The target was a bacterial DUF6314 domain-containing protein.

Target sequence: MFDLWQELQKINHYHYQSQPGANSVMGWAGAGSGDVTCELDDQQTLYFKEAGQFTLQQNGYTVDTQNEFIWQRLNEHQIKLLHSRFGRNNAVELFVLSYHAETQQWISDAAHVCADDLYSSTVQWQDNAVEFSWTITGPRKQENLHYRYTR

Starting antibody Fv, numbered sequentially along each chain: VH: QVQLQESGPGLVKPSETLSLTCTVSGYSINGRYAWGWIRQPPGKGLEWIGSIDAGGKTNYNPSLKTRVTISVDTSKNQFSLKLSSVTAADTAVYYCARVHEDSNITVNIYNQRLDIWGQGTMVTVSS VL: QSALTQPPSASGSPGQSVTISCTGTSSNIGLGNYVSWYQQHPGKAPKLMIYEVSERPSGVPDRFSGSKSGNTASLTVSGLQAEDEADYYCSSTTINNVLVFGGGTKLTVL

All structures and outcomes were computed, not measured, with changes in binding reflecting how a structure prediction model rated each variant's interface.

Round 1 applied heavy-chain N30G + heavy-chain S103K + light-chain S54L to the starting design, the initial baseline, and the variant ranked worse. Beforehand, the backbone of heavy-chain N30 in CDR-H1 had hydrogen-bonded to target N90, heavy-chain S103 in CDR-H3 had hydrogen-bonded to target R85, and light-chain S54 in CDR-L2 had grazed target R140. The variant could not be placed reliably, so its contacts were unknown. A lysine beside target R85 may have caused charge repulsion, but no substitution was tested separately.

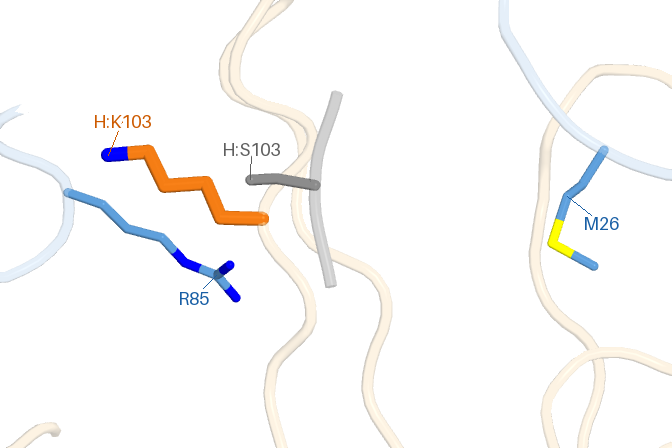
Heavy-chain S103K near target M26 and R85, with the old side chain in gray, the new one in orange and target residues in blue. The close-ups each come from a single predicted structure, whose polar contacts are dashed; the discussion ignores those that don't recur across predictions.

In round 2, heavy-chain R32K + N108D + Y110V underperformed in silico. Heavy-chain R32 in CDR-H1 had rested against target F86 and hydrogen-bonded to the backbone of target A91. In CDR-H3, heavy-chain N108 had hydrogen-bonded to the backbone of target Q66, while heavy-chain Y110 had no consistent partner. Lysine lacks arginine's flat guanidinium group and aspartate lacks asparagine's donor group, so either change might have disrupted a contact, but no dependable pose emerged to show it.

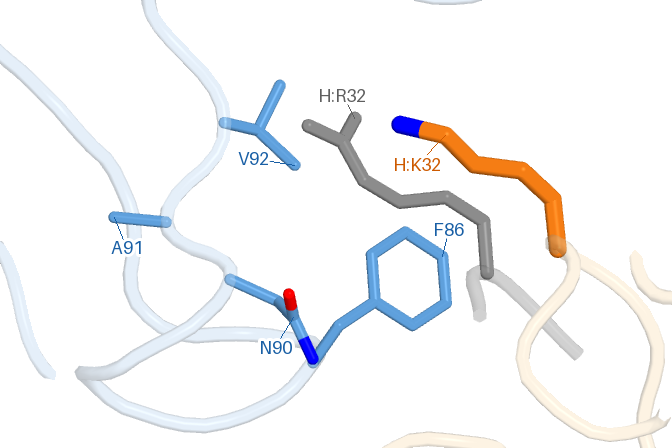
Heavy-chain R32K with target F86, N90, A91 and V92.

Round 3 tested heavy-chain I105V, which ranked about level with the baseline and was not kept. This CDR-H3 isoleucine had nestled against target L94, Y119 and W134, with its backbone hydrogen-bonded to target N67 and H83. Valine preserved those bonds and packed against target F69, H83, Y119 and W134. The largely aromatic pocket apparently accommodated either branched hydrophobic side chain.

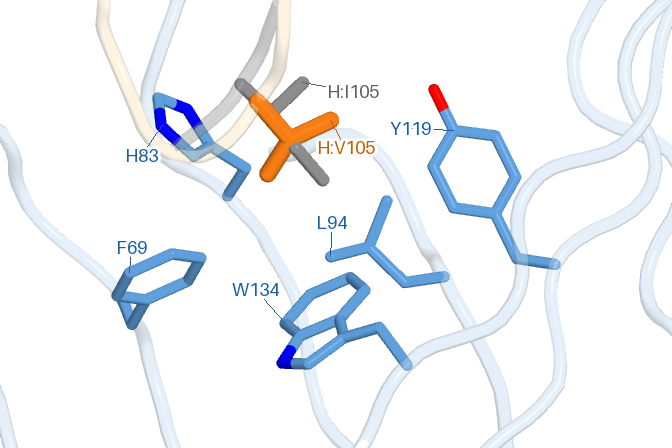
Heavy-chain I105V among target F69, H83, L94, Y119 and W134.

With heavy-chain N108Q in round 4, the antibody was predicted to bind more tightly. This CDR-H3 position exchanged its hydrogen bond to the backbone of target Q66 for one to target H83 and packing against target N67. Next door, heavy-chain V107 gained contact with target W28. The extra methylene probably let the same neutral amide reach better-placed partners on the target's strands. This variant became the baseline.

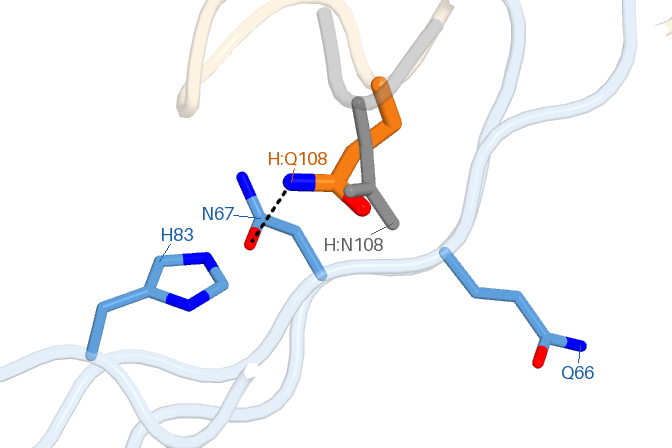
Heavy-chain N108Q with target Q66, N67 and H83.

Round 5 paired heavy-chain I105V + light-chain N33D, and predicted binding was essentially unchanged. The valine kept the backbone hydrogen bond to target N67 and the packing against target L94 and W134, but no longer packed against target F69, H83 or Y119. In CDR-L1, light-chain N33 had touched target W28, whereas aspartate lay against target V25 and M26 and hydrogen-bonded to the latter's backbone. Light-chain Y34 picked up target W28 as light-chain I95 lost it, and light-chain L31 lost target Q58. Gains and losses may have cancelled, and neither substitution was carried forward.

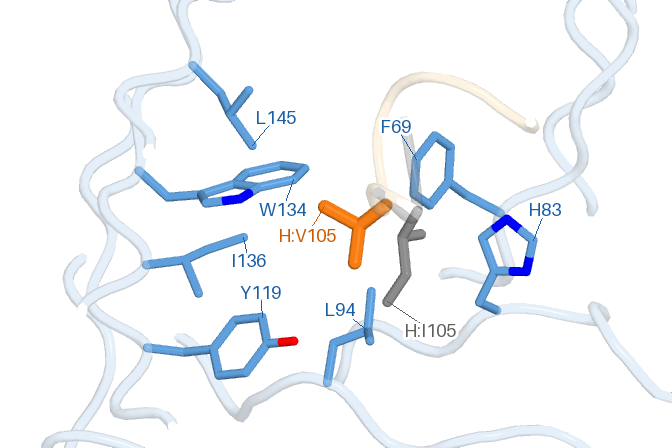
Heavy-chain I105V with target residues including F69, H83, L94, Y119 and W134.

Heavy-chain D102E + light-chain G30L, in round 6, was computed to be favorable. Heavy-chain D102 in CDR-H3 had formed a salt bridge with target K141, yet the glutamate had no stable partner, and light-chain position 30 in CDR-L1 had none before or after. The pose shifted, bringing heavy-chain V107, Q108 and Y110 against target N67, W28 and M26, respectively. Hydrogen bonds from heavy-chain R32, E101 and N104 to target A91, R85 and E143 were lost. The new CDR-H3 packing may have outweighed those polar contacts, though neither substitution could be credited individually. Both entered the baseline.

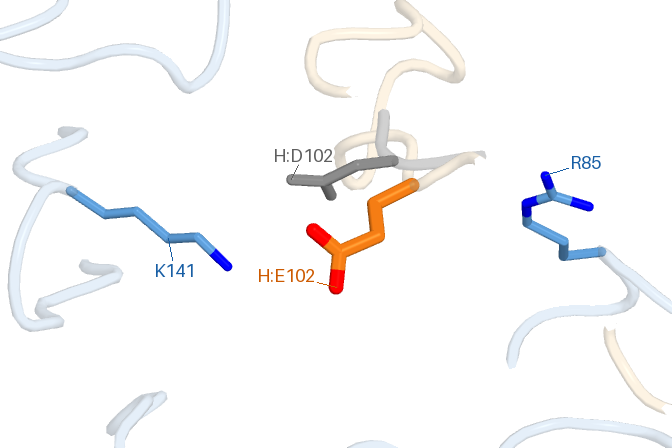
Heavy-chain D102E with target R85 and K141.

Round 7 combined heavy-chain G55S + heavy-chain N104P + light-chain I95D and ranked far worse. Heavy-chain position 55 in CDR-H2 only brushed target F86 and G87 as either residue. Heavy-chain N104 in CDR-H3 had skimmed target M26 and E143, and proline made no lasting contact. Light-chain I95 in CDR-L3 had covered a hydrophobic patch of target W28, F54, L56 and Y61, whereas aspartate hydrogen-bonded to target Y61 and lay against it and target V63. As the antibody moved, it gained packing elsewhere, but heavy-chain S103 lost its bond to target R85. Placing a charge by the hydrophobic patch was a plausible cost, although this round could not separate the substitutions.

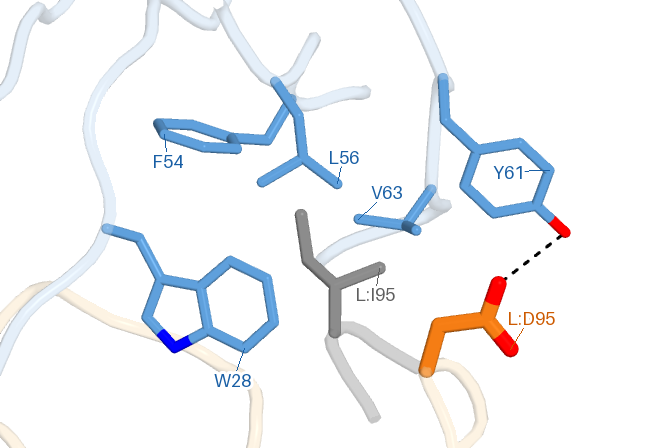
Light-chain I95D with target W28, F54, L56, Y61 and V63.

The round 8 variant, light-chain Y34M + V53A, was predicted to bind more weakly. Light-chain Y34 in CDR-L1 had packed against target V25 and R140, while methionine met target W28 instead. In CDR-L2, alanine lost the valine's marginal contact with target R140. The pose changed, and heavy-chain I105 lost both its backbone bond to target N67 and its packing against target F69. The tyrosine ring may have helped seat the antibody against the target's loops, but its role was not isolated.

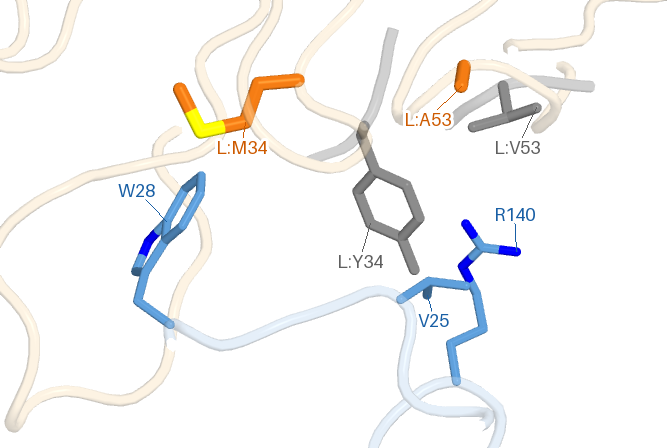
Light-chain Y34M + V53A with target V25, W28 and R140.

Round 9 took heavy-chain N104P alone, and it was computed to be unfavorable. Where asparagine had only skimmed the target, proline packed against target H83 and formed a backbone hydrogen bond to it. In the altered pose, however, heavy-chain S103, Q108 and Y110 lost target R85, W28 and M26, respectively. Heavy-chain E102 gained a salt bridge with target K141 but also approached the like charge of target D117. Proline restricts the backbone and probably reshaped CDR-H3, at a net cost in this background.

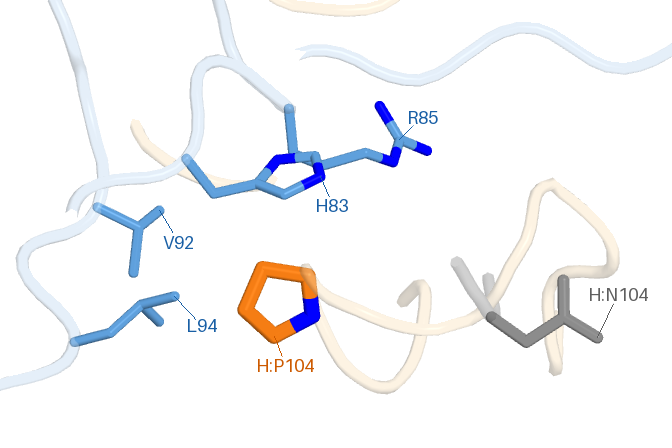
Heavy-chain N104P with target H83, R85, V92 and L94, the old binder overlaid on the new pose.

Light-chain I95D, tested alone in round 10, underperformed by a wide margin in silico. Of the hydrophobic patch that isoleucine had covered, aspartate retained only target Y61. The antibody shifted, and although heavy-chain V107 reached target F54, heavy-chain I105 lost target F69 and heavy-chain S103 lost target R85. With no accompanying change, a short charged side chain appeared to be a poor replacement for the nonpolar packing.

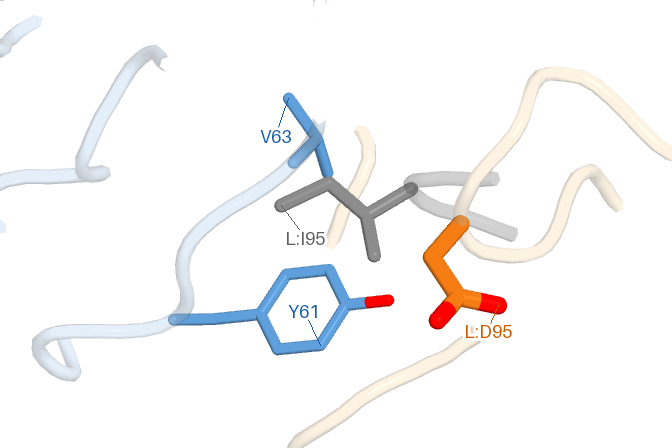
Light-chain I95D with target Y61 and V63, the old binder overlaid on the new pose.

Round 11 introduced heavy-chain S28F, which ranked worse. Neither residue at this CDR-H1 position engaged the target consistently. The differences appeared at target R140, which lost hydrogen bonds to light-chain S54 and the backbone of light-chain E52 while gaining a salt bridge with the latter. These contacts offered no clear explanation for the result.

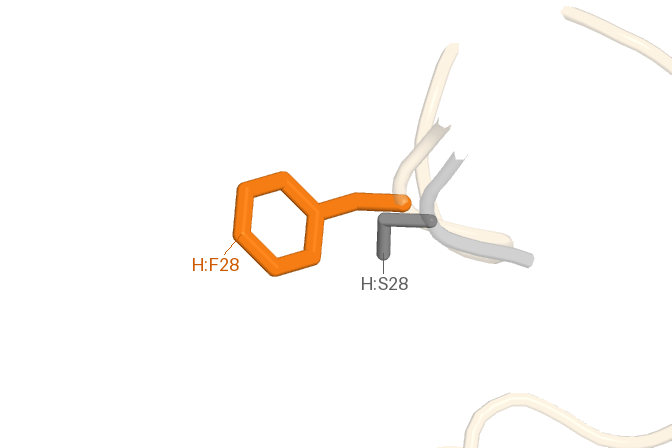
Heavy-chain S28F, with no target residue near enough to draw.

In round 12, the heavy-chain N59Y variant was predicted to bind far more weakly. This CDR-H2 position also lacked a steady partner before and after, but the pose moved. Heavy-chain V107, Q108 and Y110 lost the packing acquired in round 6, while heavy-chain N104, I105 and T106 gained hydrogen bonds. The bulky ring may have acted indirectly through neighboring loops, though the size of the drop remained unexplained.

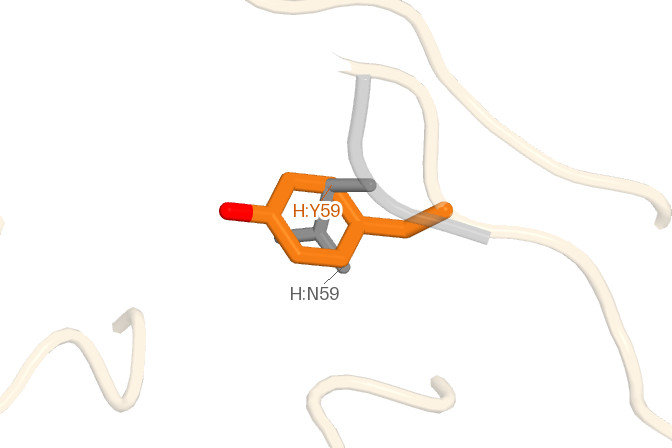
Heavy-chain N59Y, with no target residue close enough to be shown.

Light-chain G32A was computed to be unfavorable in round 13, leaving the round 6 design as the baseline. The CDR-L1 glycine had lightly touched target V25, M26 and G27, whereas alanine held no regular contact. The antibody resettled, gaining polar contacts to target K141 and E143 but losing the hold of heavy-chain I105 and V107 on target N67. Glycine may have allowed a backbone shape or close approach that even a methyl group hindered.

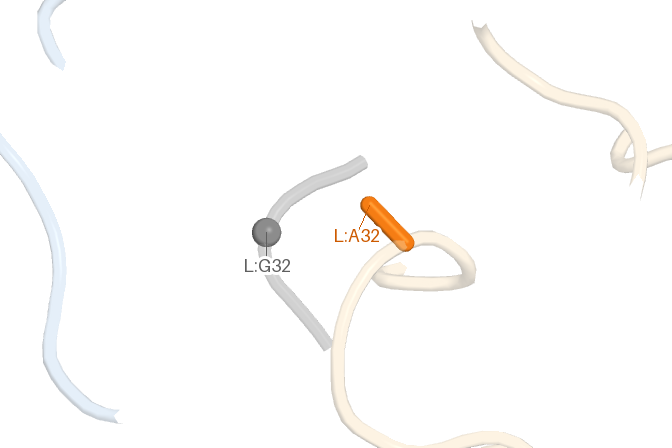
Light-chain G32A, with the old binder overlaid on the new pose and no target residue near enough to draw.

Round 14 combined heavy-chain N104P + heavy-chain Q112R + light-chain I95D, which outperformed the baseline in silico and replaced it. Where asparagine had made only glancing contact, proline now packed against target M26 and W28. The aspartate traded isoleucine's broad hydrophobic contact for a hydrogen bond to target Y61 and packing against target Y61 and V63, as in round 7. Heavy-chain position 112 in CDR-H3 had no steady contact as either residue. In the shifted pose, heavy-chain E102 met target M26 and formed a salt bridge with target K141, and the heavy-chain I105 backbone bonded to target H83. Heavy-chain S103, V107 and Q108 lost target R85, N67 and W28, respectively.

The proline and aspartate had each ranked worse alone, as had the pair with heavy-chain G55S. The arginine may therefore have supported a loop arrangement that suited them, but it was never tested alone, nor was the pair tested without a third substitution.

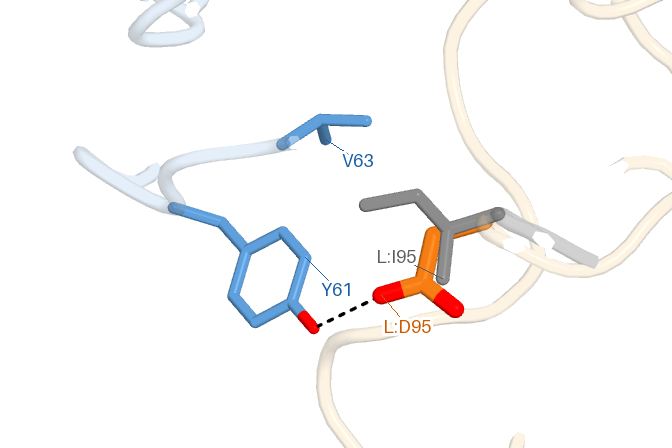
Light-chain I95D beside target Y61 and V63, the old binder superimposed on the new pose.

The round 14 design was the best overall and ranked far better than the start, with moderate confidence in its predicted interface. It carried heavy-chain D102E + N104P + N108Q + Q112R and light-chain G30L + I95D.

Final sequence: VH: QVQLQESGPGLVKPSETLSLTCTVSGYSINGRYAWGWIRQPPGKGLEWIGSIDAGGKTNYNPSLKTRVTISVDTSKNQFSLKLSSVTAADTAVYYCARVHEESPITVQIYNRRLDIWGQGTMVTVSS VL: QSALTQPPSASGSPGQSVTISCTGTSSNILLGNYVSWYQQHPGKAPKLMIYEVSERPSGVPDRFSGSKSGNTASLTVSGLQAEDEADYYCSSTTDNNVLVFGGGTKLTVL

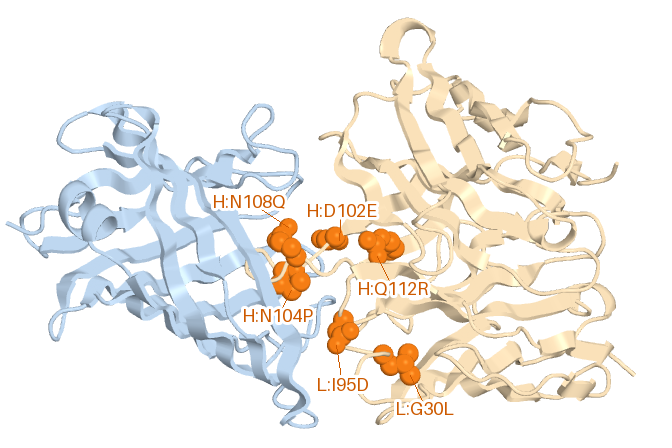
The whole final complex, with the target in pale blue, the binder in pale orange and side chains that differ from the start as orange spheres.

Overall, the predictions favored an interface built around CDR-H3. Heavy-chain position 105 suited isoleucine or valine in the pocket of target F69, H83, L94 and W134, while heavy-chain T106 lay against target Y16, L145 and Y147. Glutamine at heavy-chain 108, beside target N67, was the only improvement isolated to one substitution. Around this core, the best model covered target W28 with nonpolar or aromatic side chains from heavy-chain P104 and V107 and light-chain L31 and Y34, and set heavy-chain R32 and A54 against target F86. Acidic residues met the target's basic loops, with heavy-chain E101 and E102 at target R85 and K141, and light-chain E52 and E55 at target R140.

The predictions disfavored the aromatic replacements tried at heavy-chain 28 and 59, alanine at light-chain 32, and the combinations that replaced heavy-chain R32, heavy-chain S103 or light-chain Y34. They favored proline at heavy-chain 104 and aspartate at light-chain 95 only together with heavy-chain R112, and otherwise preferred the original asparagine and hydrophobic isoleucine.